Tuning a minibinder against a phage protein

Our target is an HK97 gp10 family phage protein from Foxunavirus.

Target sequence: MELKQATPEELDKISMRQIAIDAFHMVVAERQRQIETGRTPQRDALYHMGELGRAAASYAAPKGFRRVGPDNVTPLIWPWGPGTFKSEPQTVDGRLGELAKAGALVLAEMERLLLTKS

Starting binder: MEFLKKVTEEEFKKAVENKFKWQPGYKREFEDFLKELGLDNLSPVDALAKVRRAIVDGTFEKLMKELGVKKIKETKEIFIISFAIILGEDDPP

The predicted pose of the binder on its target:
């Protein structure tokens, strides 16, 4: 294999690929945490009322777009009770944390649906 | 499941009504599920109260058989987790 210095275009492409990989890893790490705490596709099969997708939507929406219930924190679409929605500051790091949860919940719902297909 | 025995039927109905008041989409999901099971001849609140009563008094399987429901165990677990969510007894992933 010939050793060449990367062009600016090649460096940009590698950099964009690394960003995509980092985002993917944040979602996978959160999904792994869920599974390690017992939230497997078999357990999630019980969520028949769209709970996982509703939870994903709750975290995906930035704070200013959330319609909230009586506690002024918990989104109306959120399935569970007060104190269970883990809102973060709307900084880059806080949004990344919320979006990792949203992505992991999308994966959980997809896994639940795929299990019912098989 | 002992969480279902800790509330009266009236307390359970109030919890369901409050959940549906704040989450009308959740009410709609239950309406669809209850229709699928053949329980849409009752209001959603009354149907869920009937199901809770059947779970608590051990007649759930009999009720499901009368309705022609095939996946009785799975259906029971769906109701139990849904009631746990409504009553604040379930945690998110």
């Amino acid at each position: 294999m010939e050793l060449k210095q990367a062009t600016p275009e090649e460096l940009d492409k590698i950099s964009m690929r690394q960003i995509a990989i980092d985002a993917f890893h944040m979602v996978v790490a959160e999904r792994q945490r869920q599974i390690e705490t017992g939230r497997t596709p078999q357990r999630d099969a019980l969520y028949h009322m769209g709970e996982l997708g509703r939870a994903a939507a709750s975290y995906a929406a930035p704070k200013g777009f959330r319609r909230v219930g009586p506690d002024n924190v918990t989104p109306l679409i959120w399935p569970w009770g007060p104190g269970t929605f883990k809102s973060e500051p709307q900084t880059v790091d806080g949004r990344l944390g919320e979006l990792a949860k949203a992505g992991a919940l999308v994966l959980a719902e997809m896994e639940r649906l795929l299990l019912t297909k098989s | 499941m002992e969480f279902l025995k800790k509330v009266t039927e009236e307390e359970f109905k109030k919890a369901v009504e409050n959940k549906f008041k704040w989450q009308p989409g959740y009410k709609r999901e239950f309406e669809d599920f209850l229709k699928e099971l053949g329980l849409d001849n009752l209001s959603p609140v009354d149907a869920l109260a009937k199901v809770r009563r059947a779970i608590v008094d051990g007649t759930f399987e009999k009720l499901m058989k009368e309705l022609g429901v095939k996946k009785i165990k799975e259906t029971k677990e769906i109701f139990i987790i849904s009631f746990a969510i409504i009553l604040g007894e379930d945690d998110p992933p």

Every structure and binding effect here is a computed prediction, and none comes from a measurement.

We begin with F33W+I81R in the binder. Per the model, this pair probably boosts affinity for the target. In helix 3, W33 covers the target's H48 and M49 as phenylalanine did, with a larger ring. In helix 6, R81 keeps isoleucine's packing against target L46 and Y47 and adds a hydrogen bond to the backbone of R43. That bond may offset having like charges close together, though either replacement could be responsible. This design becomes our baseline.

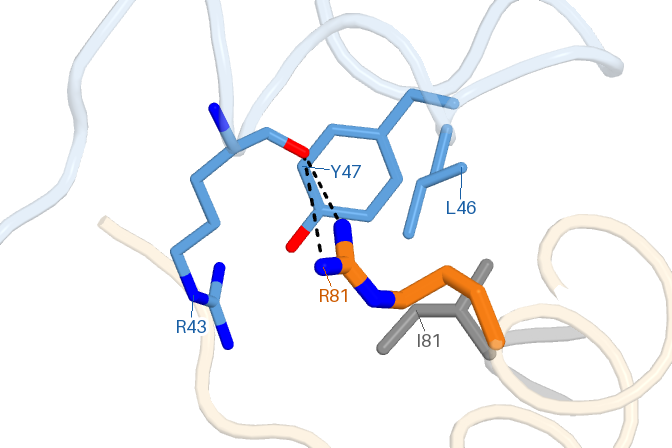
I81R beside target R43, L46 and Y47, with the old side chain gray, the new one orange and the target's residues blue. Here and below, any dashes link polar atoms that lie close in one sampled model; the description keeps to bonds found in a majority of the models.

Next comes Y26N+P92G, under which predicted affinity goes down. In the baseline, Y26 in helix 3 lies against target M49 and R54, while P92 in the tail rests on target W78, W80 and T84. Shedding both rings may cost too much contact, but the model cannot place this design reliably. We keep the baseline.

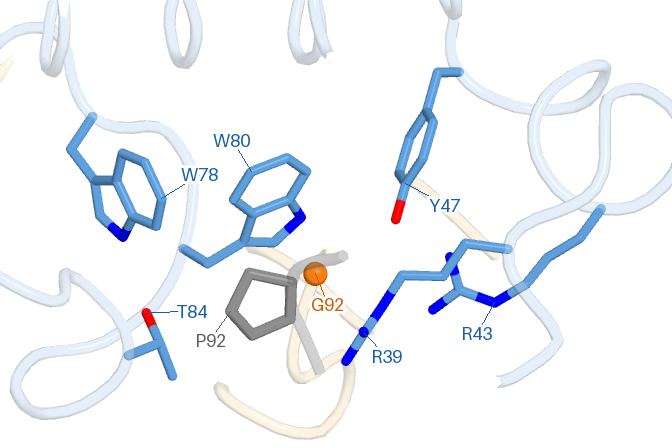
P92G with target R39, R43, Y47, W78, W80 and T84.

The E29P+F30H mutant should bind the target far less avidly than the baseline. Both positions are in helix 3, where E29 grazes target M49 and F30 packs against it. No dependable pose emerges. Proline cannot donate a helix's backbone hydrogen bond, so a disrupted helix is a reasonable guess.

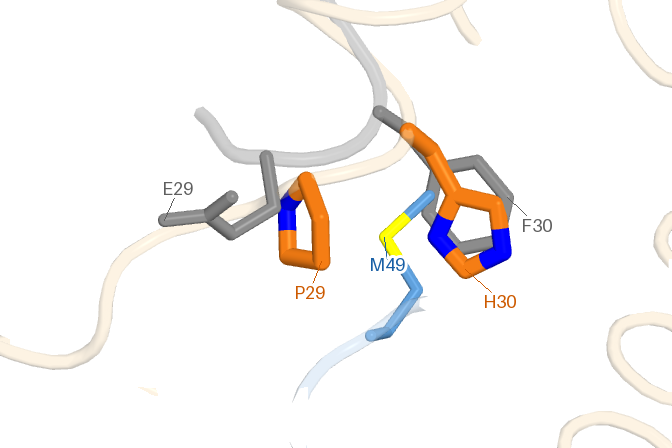
E29P+F30H laid onto the earlier design's pose, near target M49.

Now take Y26N+E77Q, which by the model's account probably leaves affinity about where it was. The short N26 only brushes target M49 and R54, while binder E29 settles against M49. In helix 6, Q77 leans on target L46 just as glutamate did. Apparently neither the ring at 26 nor the charge at 77 is essential. The baseline stays.

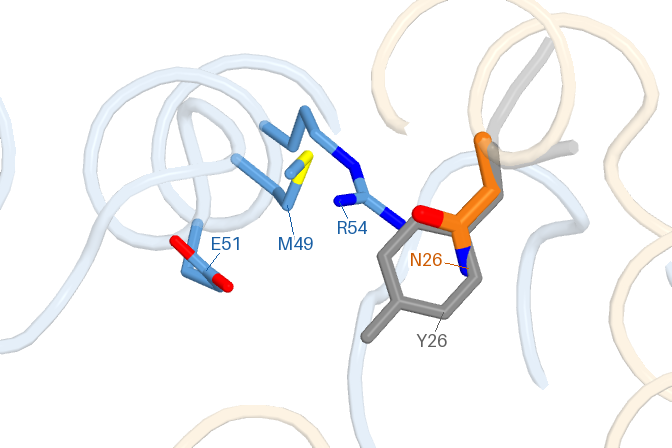
Y26N with target M49, E51 and R54.

Under Y26N+E29P+F30H, computed affinity falls sharply. All three replacements sit in helix 3, on the side facing target M49, and the binder's placement is again uncertain. Since E29P+F30H fares similarly without Y26N, that pair seems sufficient to explain the loss.

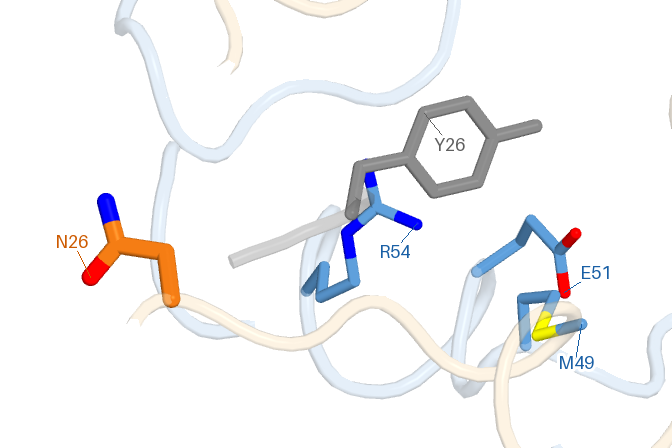
Y26N laid onto the earlier design's pose, near target M49, E51 and R54.

The I78V+R81N mutant is expected to bind less avidly than the baseline. These helix 6 residues normally cover target L46, Y47 and H48, with R81 also bonding to the backbone of R43. Shorter side chains may not span that distance, although we have no trustworthy pose to check.

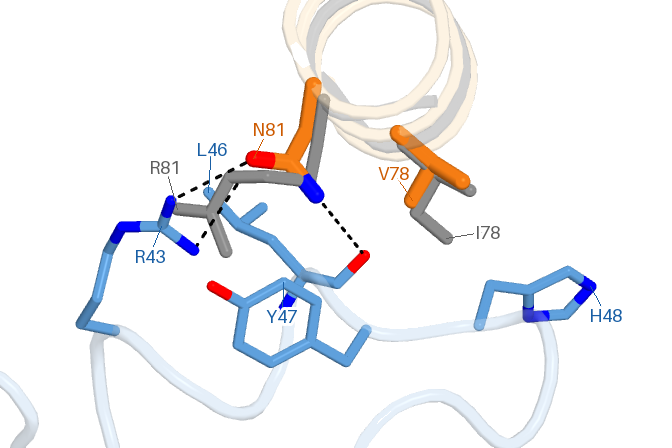
I78V+R81N with target R43, L46, Y47 and H48.

We turn to E74L+I85V, also in helix 6. Per the model, it probably raises affinity. E74 had no lasting contact with the target, and leucine there just reaches target L46. V85 keeps isoleucine's contacts with target Y47, E51, P79 and W80. A little extra nonpolar contact or a more comfortable fit might help, but such small differences say little about why. We carry both replacements forward.

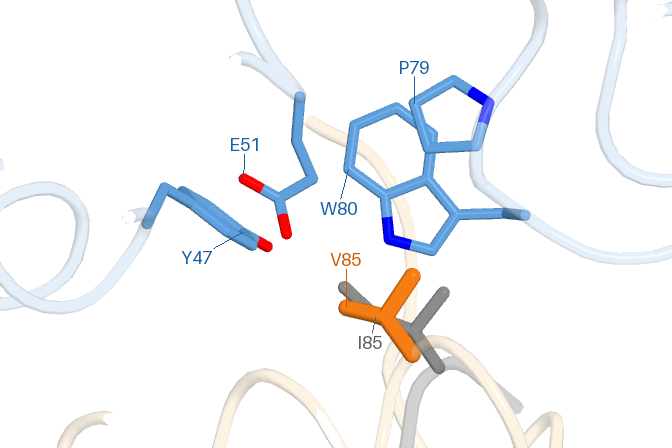
I85V with target Y47, E51, P79 and W80.

With E77W+V85W, predicted affinity drops steeply, and the model finds no convincing way to seat the binder. E77 lay against target L46, and V85 was tucked against the patch around target P79 and W80. Tryptophan may be too bulky for that spot, though we cannot separate the two replacements.

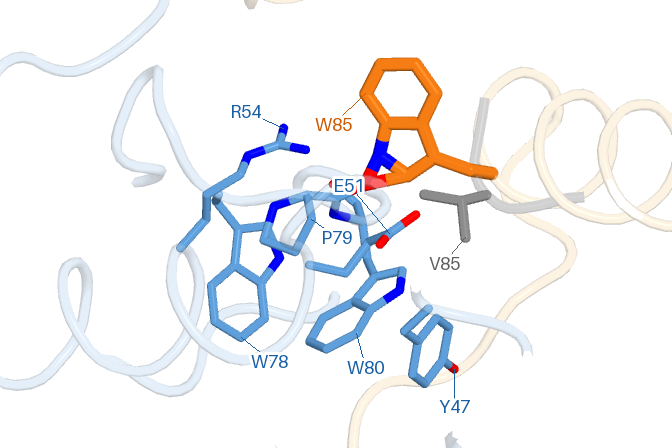
V85W with target Y47, E51, R54, W78, P79 and W80.

The K19M+E77S mutant should, in the model, bind less avidly than the baseline. K19 in helix 2 donates a hydrogen bond to the backbone of target P79, which methionine's side chain cannot do. S77 still meets target L46, but has less surface to offer. Either change could contribute.

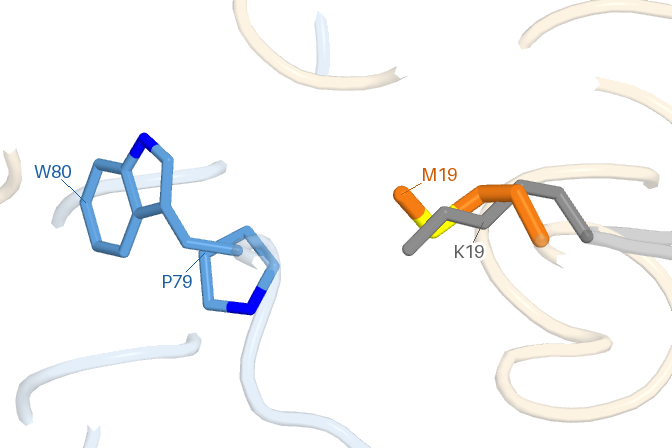
K19M with target P79 and W80.

Our next design is Y26N+P93Y, and the model says it probably boosts affinity. N26 again makes only glancing contact. At the binder's very end, tyrosine keeps proline's contacts with target Q34, R39, W80 and L105, extends to L52 and A108, and hydrogen-bonds to D44. Binder D91 also gains a salt bridge with target R39. Because Y26N looked neutral alongside E77Q, Y93 is the likelier source of the gain. This is the new baseline.

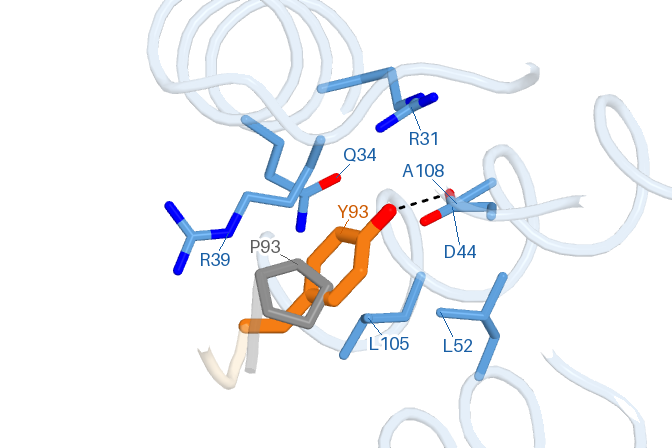
P93Y with target R31, Q34, R39, D44, L52, L105 and A108.

Under E77H+Y93F, modelled affinity goes down by a wide margin. H77 still packs against target L46. F93 stays in the tyrosine's pocket but, lacking the hydroxyl, loses the bond to target D44 and the contact with A108. That suggests the pocket rewards a ring with a polar tip, although histidine may share the blame.

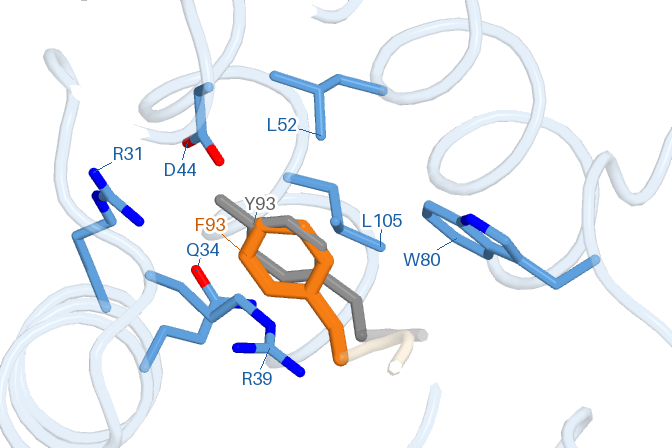
Y93F with target R31, Q34, R39, D44, L52, W80 and L105.

The F30H+E77Q mutant is predicted to bind about as well as the baseline, which we retain. H30 and Q77 keep their predecessors' contacts with target M49 and L46. Binder W33 gains a hydrogen bond to target H48, while binder E29 leaves M49. With histidine tolerated here, proline looks the likelier cause of the earlier E29P+F30H losses.

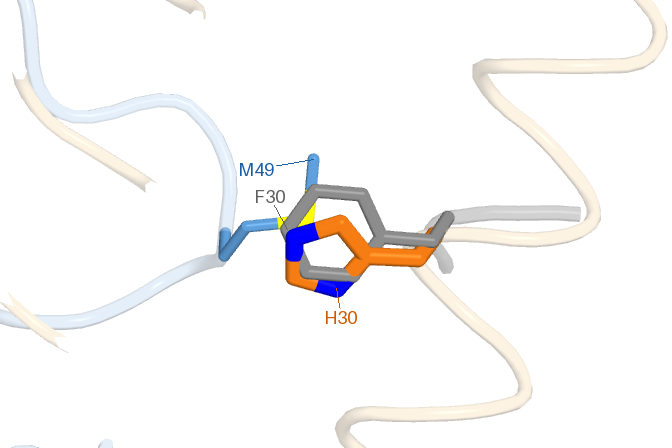
F30H beside target M49.

Then we have M1E+P24A, which the model suggests lowers affinity. Neither the binder's first residue nor position 24, at the start of helix 3, holds a steady contact with the target before or after. Binder Q23 even regains its packing on target L76. The contacts do not explain this result.

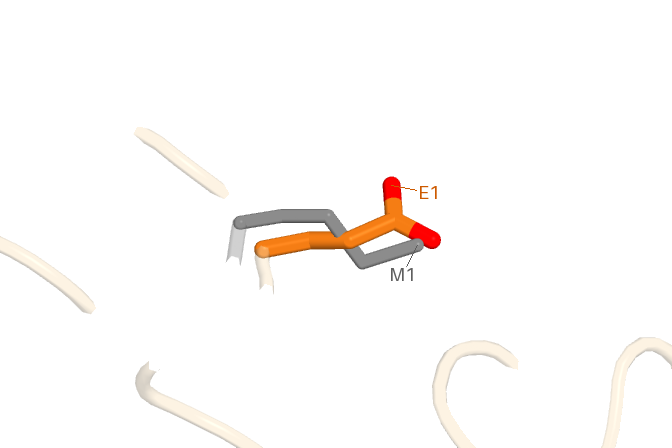
M1E, with no target residue close enough to be drawn.

Under N41D+K71N+P92G, predicted affinity falls a long way. Binder N41 and K71 are loop residues with no regular target contact, whereas P92 touches target W80 and T84 and bonds to R39 through its backbone. The new pose is too uncertain to tell us which replacement matters.

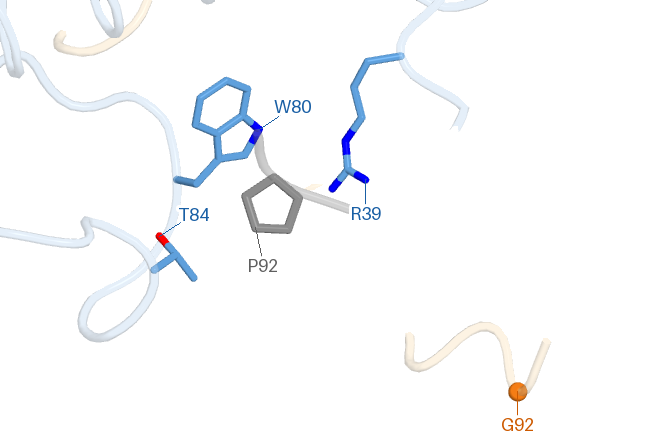
P92G laid onto the earlier design's pose, near target R39, W80 and T84.

The E29D+P92W+Y93V mutant should bind less avidly than the baseline, according to the model. D29 draws back from target M49, and the tail rearranges. W92 takes over much of the tyrosine's pocket, including the bond to target D44, while V93 moves to target W78 and T84. Binder D91 loses its links to target R39 and R43. Filling the pocket from the neighboring position may put the rest of the tail out of register.

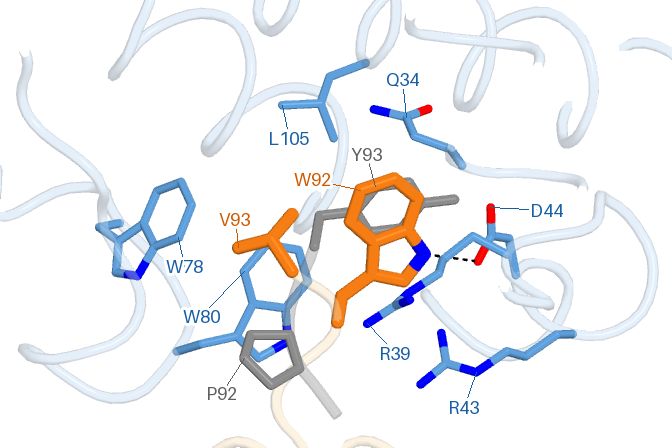
P92W+Y93V with target Q34, R39, R43, D44, W78, W80 and L105.

Consider Q23R+E77K+V85I, which per the model probably lowers affinity greatly. Q23, in the loop before helix 3, hydrogen-bonds to target R54 and the backbone of L76 and W78. Arginine keeps the backbone bonds but trades the R54 bond for a likely repulsion. K77 still meets target L46, I85 exchanges target P79 for Y47, and binder D90 loses its packing on target Y47 and W80. The charge clash is a plausible cause, though it is not tested alone.

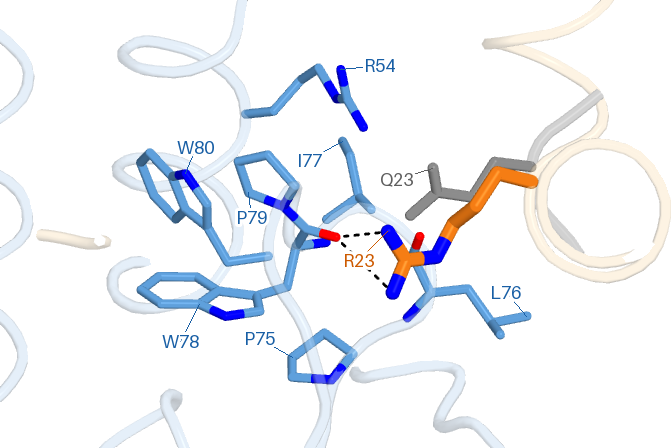
Q23R with target R54, P75, L76, I77, W78, P79 and W80.

Under T8S+F30H+P92G, predicted affinity goes up. Position 8 is in a loop without steady target contact, and H30 keeps the packing on target M49. G92 gives up proline's contacts with target W80 and T84, but its backbone now bonds to R43 as well as R39, and binder Y93 adds a bond to target R31. This comes despite losing the K19 bond to target P79 and the D91 salt bridge to target R39. Glycine's flexibility may let the tail settle, but P92G also appears in two weaker designs, so any benefit seems to depend on context. We adopt all three replacements.

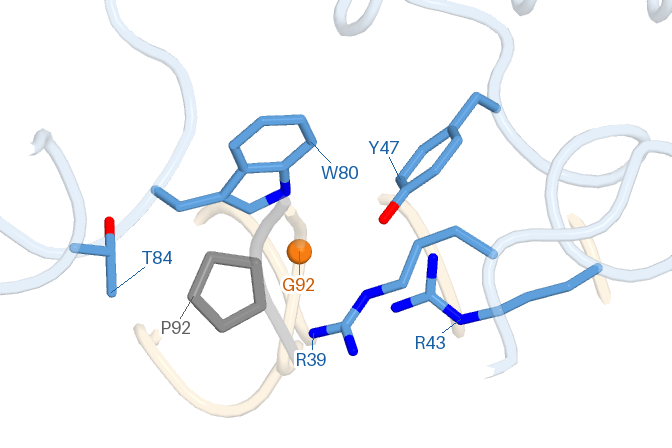
P92G with target R39, R43, Y47, W80 and T84.

That design is the best overall, with a confidently modelled interface and far stronger predicted binding than the start. It carries T8S+Y26N+F30H+F33W+E74L+I81R+I85V+P92G+P93Y.

Final binder: MEFLKKVSEEEFKKAVENKFKWQPGNKREHEDWLKELGLDNLSPVDALAKVRRAIVDGTFEKLMKELGVKKIKLTKEIFIRSFAVILGEDDGY

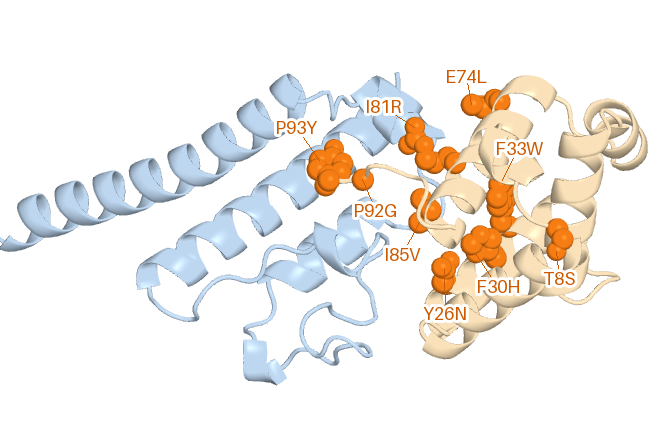
The final complex, with the target pale blue, the binder pale orange and the side chains that differ from the start as orange spheres.

So what does this target want? Remembering that these replacements come in groups, the predictions favor a tail ending in tyrosine at 93, its ring against target L52, W80 and L105 and its hydroxyl able to reach R31 and D44. Just before it, glycine at 92 can offer backbone bonds to target R39 and R43, while D90 bonds to target Y47 and W80.

Along helix 6, the predictions favor glutamate or glutamine at 77 and isoleucine at 78 against target L46, a long arginine at 81 reaching the backbone of target R43, and a compact valine at 85 against target P79 and W80. Helix 3 is best served by rings at 30 and 33 over target M49 and H48, with the neutral Q23 bonding to target R54 and nearby backbone.

The designs with weaker predicted binding warn us against proline at 29, positive charge at 23, bulky rings at 77 and 85, shortening 78 and 81 together, and losing the hydroxyl at 93.